Side-chain replacements in a minibinder against SlyD

The binder covered a largely hydrophobic surface of SlyD, an FKBP-type peptidyl-prolyl cis-trans isomerase from a Deltaproteobacteria bacterium. The second helix of the 77-residue minibinder lay against a cluster of aromatic and aliphatic side chains, while its first helix met a patch of tyrosine, proline and histidine. All structures and binding outcomes described here were computed, and none was measured.

Target sequence: MESGLKPYIVLGLMKIENGSKVTVKYSICRQGAISVAENVKSFKATFEVGRGEILPVIEKVVLGHQAGDAVTLEVAGSEIFGPYDERKIVPIPLDRLDTDGPLKPGDYFHYRDEENRIHPFRVKKVEGNTIWADFNHPLGNETFLLNLVIEKVE

Starting binder sequence: MKKVYKVFEIPKDDDYKFYEAVEIIGSIFAYEENVKFEQEKDKLKVYLYDPTAKLEFDIAAIIAYFDGKVKIEEVKE

Modelled complex:
Amino acid sequence: MESGLKPYIVLGLMKIENGSKVTVKYSICRQGAISVAENVKSFKATFEVGRGEILPVIEKVVLGHQAGDAVTLEVAGSEIFGPYDERKIVPIPLDRLDTDGPLKPGDYFHYRDEENRIHPFRVKKVEGNTIWADFNHPLGNETFLLNLVIEKVE
Amino acid sequence: MKKVYKVFEIPKDDDYKFYEAVEIIGSIFAYEENVKFEQEKDKLKVYLYDPTAKLEFDIAAIIAYFDGKVKIEEVKE
Repeated sequence: MESGLKPYIVLGLMKIENGSKVTVKYSICRQGAISVAENVKSFKATFEVGRGEILPVIEKVVLGHQAGDAVTLEVAGSEIFGPYDERKIVPIPLDRLDTDGPLKPGDYFHYRDEENRIHPFRVKKVEGNTIWADFNHPLGNETFLLNLVIEKVE
Repeated sequence: MKKVYKVFEIPKDDDYKFYEAVEIIGSIFAYEENVKFEQEKDKLKVYLYDPTAKLEFDIAAIIAYFDGKVKIEEVKE
């Protein structure tokens, strides 16, 4: 009679690698924000590493981790929304905009192209009858603090 | 397959922040098939239909930008 104890199986602490199916719980806030509202919202995501289903920075940071691990990192807005490109700061004549009043540096507005697509921009500066429009993503210059817990690895 | 709708309400708490939110959200997601918008007098509602993890993360970052003043509810079906 073999009455051997089955080997203890430590709860499946698989290390994350390319091809792993990962479930994370995360929260994100602006760096330096004090008491973001009455609470910080939590989100859940499930993705397969290496498929481009989530940001590359997230795929990289979870590699080598396992269920139960917690990670905190700063994420530049450019890593979420694309790199800053000075070539996206372009002059627009004021008469090409449907403005209800004066625009000033820092204002958000939009440009409607000939196909009726809306392109948001931030006013970089105003020179006479010309707006220097920054078409970079408006949050690209922000820094975020991401808190992430790995809940499951398959 | 379950359809999941998430509704973000951005209250008109400050005229400049509300206009900023309308321009940012409306323009960023204008071409997304899984997002629809309803602009009401005092709020912008954003509906997500079966969102990808990437889309949810982008929206989470936008909510963080507004310091959590955006309300979220999950609507099933």

Each round began from the baseline, meaning the best design up to that point. Round 1 changed binder phenylalanine 57 to tyrosine in the second helix, where the ring had nestled among target Tyr26, Ile28, Leu55, Ile58, Ile80 and Leu146. Predicted binding was impaired, and the replacement was dropped. The variant could not be placed reliably on the target. Tyrosine adds only a hydroxyl, so the likely cost was burying a polar group in a greasy pocket with little spare room.

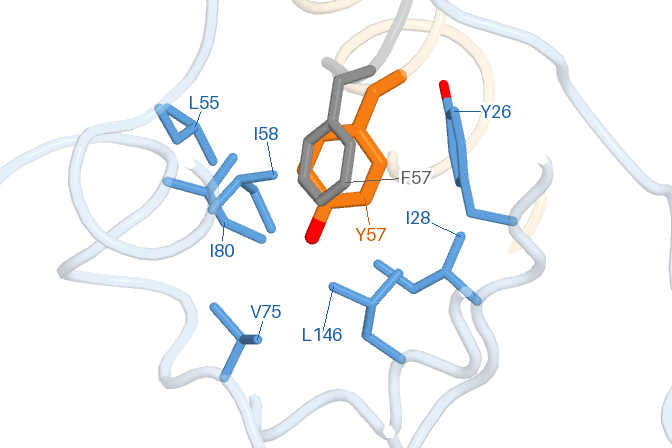
Phenylalanine 57 to tyrosine, overlaid on the earlier pose near target Tyr26, Leu55 and Ile80, with the old side chain gray, the new one orange and target residues blue. Dashes in these pictures mark polar contacts in a single prediction; some don't hold up in repeat predictions, and the text doesn't count them.

Round 2 changed alanine 60 to leucine in the second helix, where the methyl group had rested on target Phe43. Of the two designs, the baseline was the better predicted binder. No dependable pose emerged for the variant, which suggested that leucine was too large for the gap between helix and target.

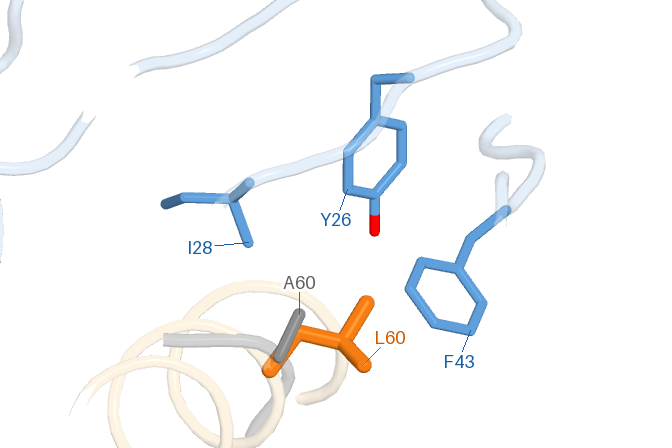
Alanine 60 to leucine, with target Tyr26, Ile28 and Phe43.

Round 3 changed alanine 53 to glycine, also in the second helix. The alanine had only grazed target Ala45, Thr46, Glu53 and Ile54. The variant's estimated affinity was close to that of the baseline, which stayed in place. Glycine made no lasting contact and the binder shifted, so that, among other exchanges, target Leu139 met binder Ile24 instead of binder Ile62. The gains and losses may have balanced.

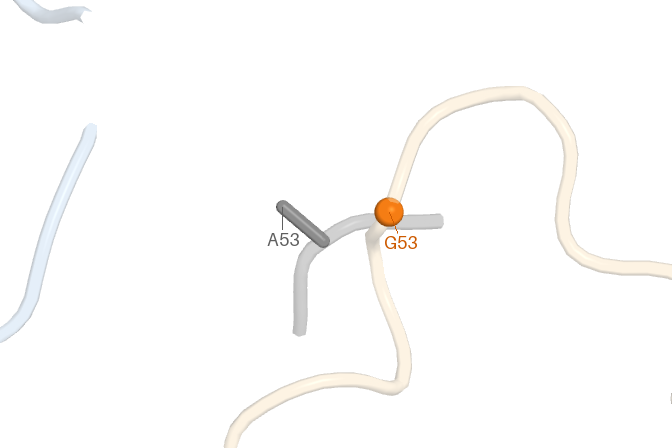
Alanine 53 to glycine, with the old binder overlaid on the new pose and no target residue near enough to draw.

Round 4 changed aspartate 58 to alanine in the second helix. The aspartate had lain against target Phe81. Modelled binding was enhanced, and the variant became the baseline. Alanine just brushed target Ile80 and Phe81. Elsewhere, binder Asp67 traded its salt bridge with target Arg30 for a hydrogen bond to target Ser35, and binder Lys69 came near the like charge of that arginine. Those shifts offered no obvious advantage, so the gain probably came from no longer having to strip water from a carboxylate beside a hydrophobic surface.

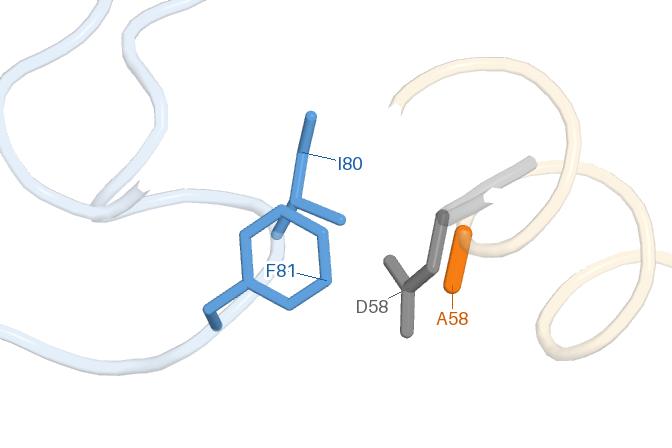
Aspartate 58 to alanine, with target Ile80 and Phe81.

Round 5 combined three replacements in the second helix: glutamate 56 to glycine, alanine 61 to arginine and alanine 64 to valine. Binder Glu56 had touched target Phe43, binder Ala61 had touched target Phe81 and Phe144, and binder Ala64 had touched target Ile28, Cys29 and Phe144. The baseline was predicted to be by far the better binder, and the variant had no trustworthy pose. Glycine may have loosened the helix, arginine may have forced bulk and charge against aromatic rings, and valine may have crowded the target's strand, but their effects could not be separated.

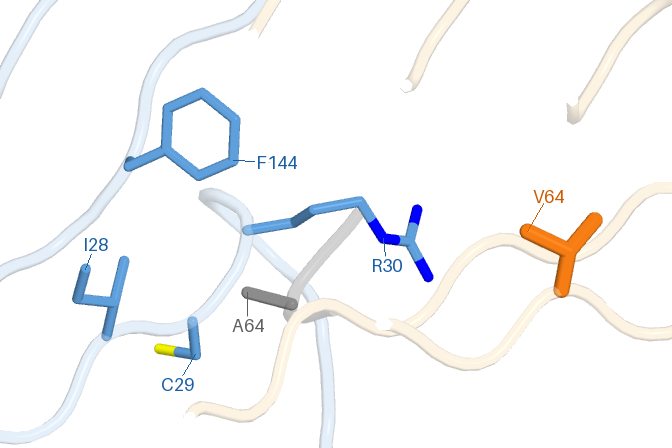
Alanine 64 to valine, overlaid on the earlier pose, with target Ile28, Cys29, Arg30 and Phe144.

Round 6 changed lysine 54 to serine, alanine 60 to leucine and alanine 64 to phenylalanine along the same helix. The lysine had lain against target Ile54 and Leu55 and shared a backbone hydrogen bond with target Glu53. The alanines had covered target Phe43, Ile28, Cys29 and Phe144 between them. Affinity was estimated to be far lower than the baseline's, and the binder's position became uncertain. Crowding at the two alanine sites was a plausible cause, though only the leucine had been tried alone.

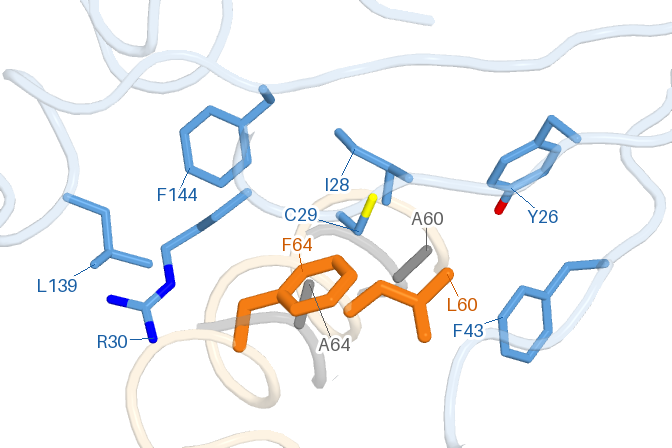
Alanine 64 to phenylalanine and alanine 60 to leucine, with target Ile28, Cys29, Phe43 and Phe144.

Round 7 changed glutamate 56 to lysine, reversing the charge of a residue that had leaned on target Phe43. Computed binding weakened, and the baseline was kept. The new residue made a hydrogen bond involving backbone with target Tyr26, and binder Tyr31 gained one to target His119. However, binder Glu20, Ala53 and Ile62 lost their respective contacts with target Tyr108, Ile54 and Leu139. These scattered losses may have outweighed the new bonds.

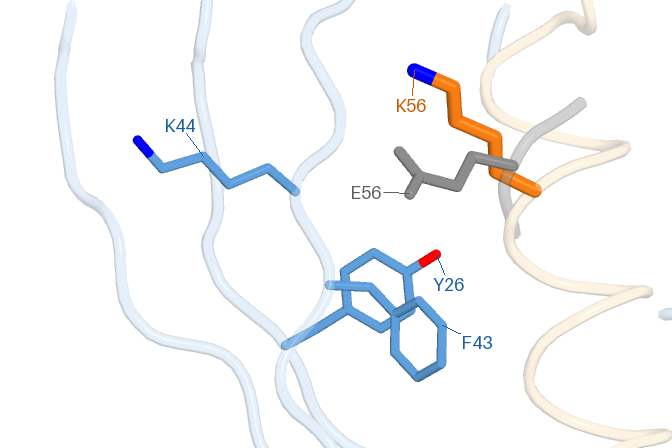
Glutamate 56 to lysine, with target Tyr26, Phe43 and Lys44.

Round 8 changed serine 27 to phenylalanine in the binder's first helix, where the serine had scarcely reached target His137. The variant was the better predicted binder and became the baseline. Its ring settled against target Tyr108, Pro120, Phe121, His137 and Pro138. Binder Ala30 also reached target Pro120, and binder Tyr31 formed a hydrogen bond to target His119. The phenylalanine apparently filled a vacant hollow lined with aromatic and proline rings, both good partners for a flat nonpolar side chain.

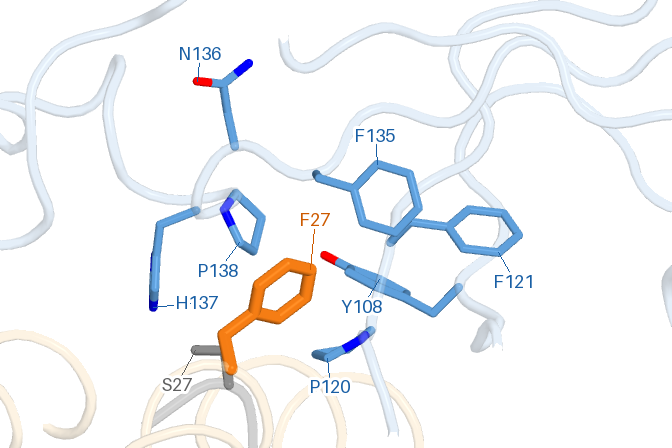
Serine 27 to phenylalanine, with the old binder overlaid on the new pose near target Tyr108, Pro120, Phe121, His137 and Pro138.

Round 9 changed tyrosine 19 to threonine, lysine 54 to leucine and alanine 60 to leucine. The tyrosine, in the first helix, had made no consistent contact. The lysine had touched target Glu53 and Ile54 and hydrogen-bonded to the backbone of target Gly52, while the alanine had faced target Phe43. Estimated affinity fell far below the baseline's, with no credible pose. Leucine at position 60 probably contributed, given round 2, but the roles of the other replacements remained unknown.

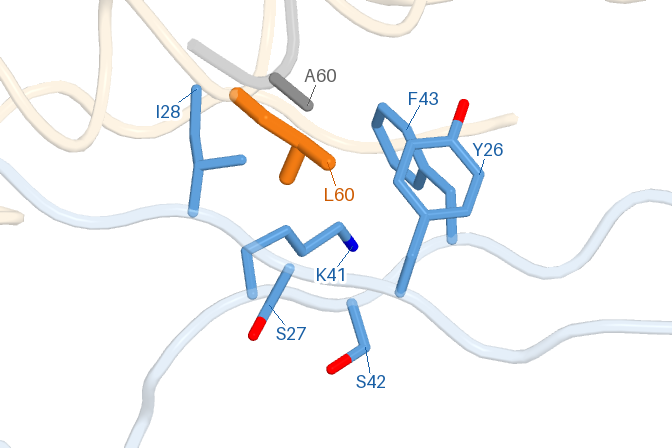
Alanine 60 to leucine, with target Tyr26, Ile28, Lys41 and Phe43.

Round 10 changed alanine 64 to phenylalanine on its own. The alanine had sat against target Ile28 and Cys29. Predicted binding was severely impaired, and the variant could not be positioned with any certainty. The helix seemed to pass too close to the target's strand to admit a ring, which would also fit the combinations containing valine or phenylalanine here.

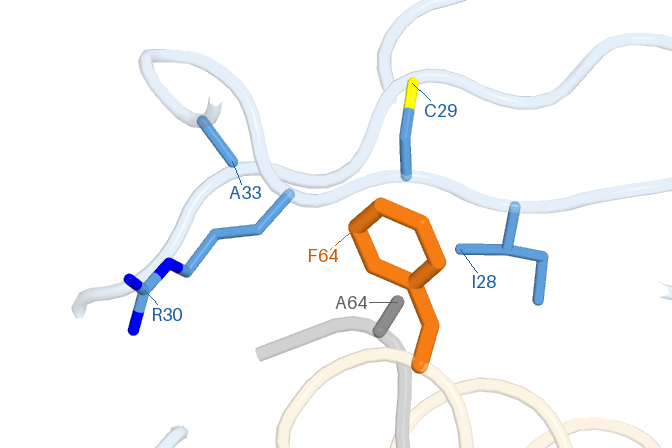
Alanine 64 to phenylalanine, with target Ile28, Cys29, Arg30 and Ala33.

Round 11 changed alanine 53 to proline at a site that now rested on target Ile54. The prediction favored the baseline over the variant. Proline kept that contact, and some packing was added nearby, but binder Lys54 lost its hydrogen bond to the backbone of target Gly52. Proline's rigid ring may have constrained the helix in a way that alanine and glycine did not.

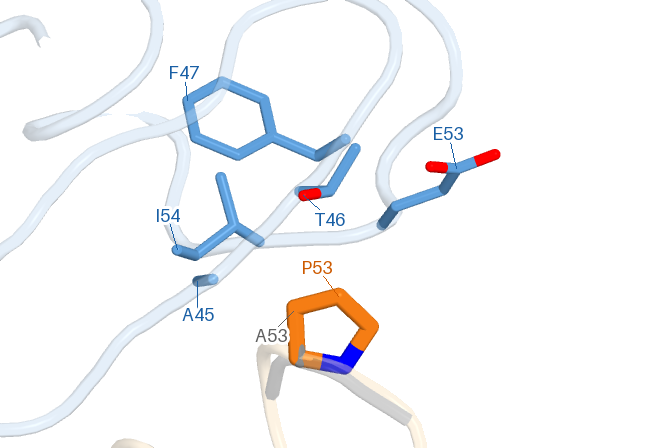
Alanine 53 to proline, with target Ala45, Thr46, Phe47, Glu53 and Ile54.

Round 12 changed glutamate 20 to alanine, glutamate 23 to alanine and phenylalanine 27 to methionine, all in the first helix. Binder Glu20 had lacked a steady partner, binder Glu23 had touched target Tyr108, and the phenylalanine had occupied its ring-lined hollow. Affinity was estimated to be much lower than the baseline's. Both alanines touched target Tyr108, while methionine retained target Pro120 and His137 but missed Tyr108, Phe121 and Pro138. Poorer filling by a flexible chain was a likely factor, although it was not isolated.

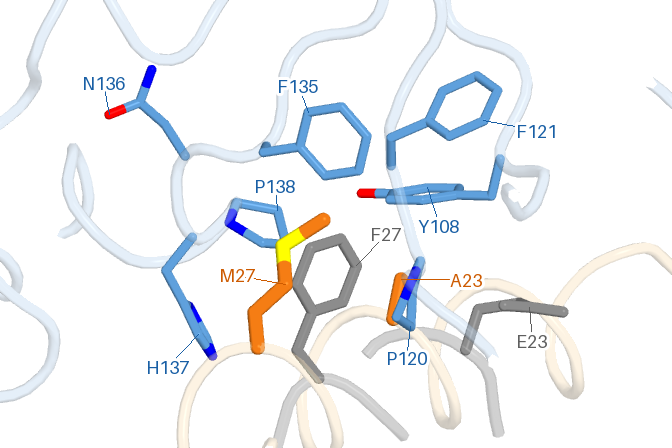
Phenylalanine 27 to methionine and glutamate 23 to alanine, with target Tyr108, Pro120, Phe121 and His137.

Round 13 changed glutamate 23 to glutamine, phenylalanine 57 to leucine and tyrosine 65 to phenylalanine. The glutamate had touched target Tyr108, and the phenylalanine had filled the pocket described in round 1. The tyrosine, in the second helix, had lain against target Arg30, Leu139, Glu142 and Phe144. Modelled binding improved, and all three replacements entered the baseline.

Binder Gln23 stayed on target Tyr108, and binder Leu57 met target Tyr26, Ile54, Leu55 and Ile80. Binder Phe65 kept its predecessor's partners except target Phe144 and made a backbone hydrogen bond with target Arg30, while binder Ile24 gained one with target His137. Shedding a charge and a hydroxyl may have eased burial, or leucine may have let the helix seat better. No single replacement could be credited.

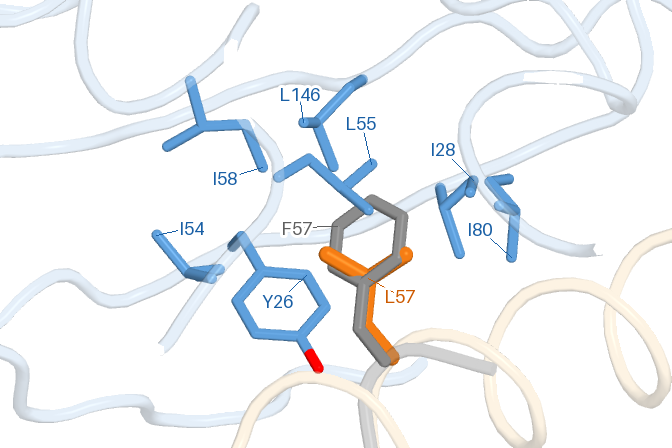
Phenylalanine 57 to leucine, with target Tyr26, Ile54, Leu55 and Ile80.

Round 14 changed glycine 26 to glutamate in the first helix, where glycine had made glancing contact with target Pro120. The baseline was the better predicted binder by a wide margin. Glutamate only skimmed target His110. Despite some new packing elsewhere, binder Tyr19 lost the packing and hydrogen bond it had by then formed with target Tyr108, and binder Ile24 lost its bond to target His137. Accommodating a long charged side chain probably disturbed the seating of this helix.

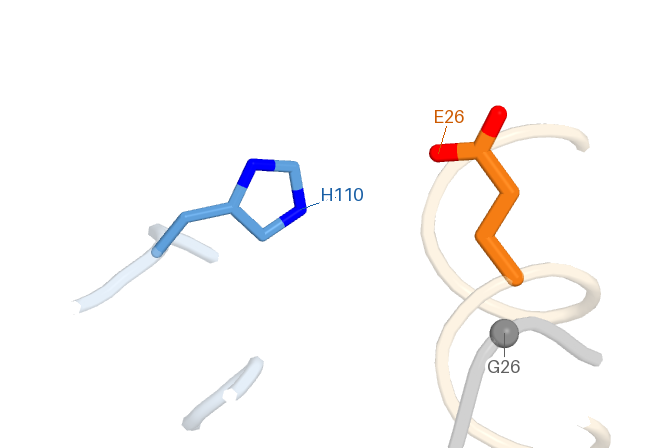
Glycine 26 to glutamate, with target His110.

Round 15 changed lysine 54 to arginine. The lysine had hydrogen-bonded to the backbone of target Gly52 and touched target Glu53 and Ile54. Estimated affinity was about level with the baseline's, and the replacement was not kept. Arginine retained only the contact with target Ile54, suggesting that the hydrogen bond was dispensable and that its loss alone might not explain round 11.

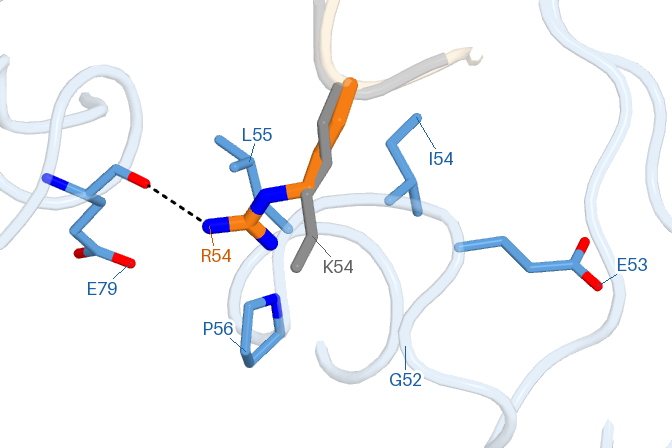
Lysine 54 to arginine, with target Gly52, Glu53, Ile54 and Glu79.

Round 16 changed alanine 30 to leucine in the first helix, where alanine had rested on target Pro120. There was no net effect on predicted binding, so the baseline stood. Leucine reached target Ile118 instead, and binder Tyr31 moved its hydrogen bond from target His119 to the backbone of target Ile118. This site seemed to have room for a larger residue, with new contacts merely offsetting lost ones.

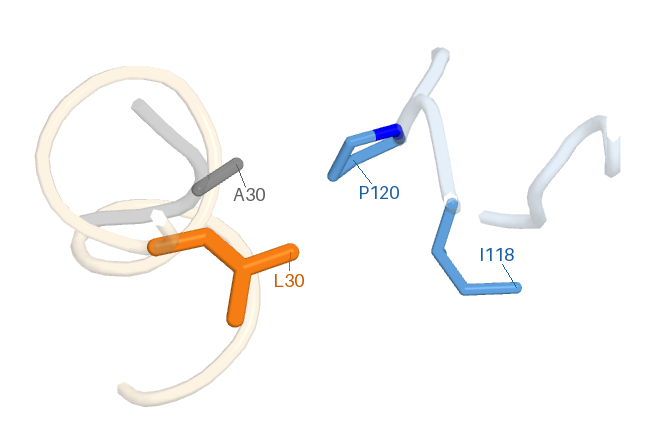
Alanine 30 to leucine, with target Ile118 and Pro120.

The best design overall came from round 13 and was predicted to bind far better than the starting design, with a confidently modelled interface. It carried glutamate 23 to glutamine, serine 27 to phenylalanine, phenylalanine 57 to leucine, aspartate 58 to alanine and tyrosine 65 to phenylalanine.

Final binder sequence: MKKVYKVFEIPKDDDYKFYEAVQIIGFIFAYEENVKFEQEKDKLKVYLYDPTAKLELAIAAIIAFFDGKVKIEEVKE

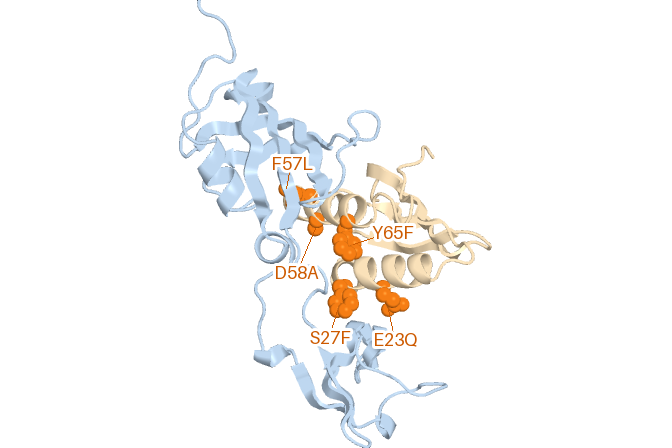
The whole final complex, with the target pale blue, the binder pale orange and side chains that differ from the start as orange spheres.

The predictions favored a hydrophobic anchor on each binder helix: phenylalanine at position 27, among target Tyr108, Pro120 and His137, and leucine or phenylalanine at 57, against target Tyr26, Leu55 and Ile80. Around the second anchor they favored a small, nonpolar helix face, with alanine at 58 beside target Phe81, at 60 on target Phe43 and at 64 on target Ile28 and Cys29. Alanine at 61, glutamine at 23 and phenylalanine at 65 also suited the modelled interface, though those positions were varied only in combinations. The changes to avoid in the binder were added bulk at 60 or 64, tyrosine at 57, an acidic side chain at 26 or 58, lysine at 56 and proline at 53.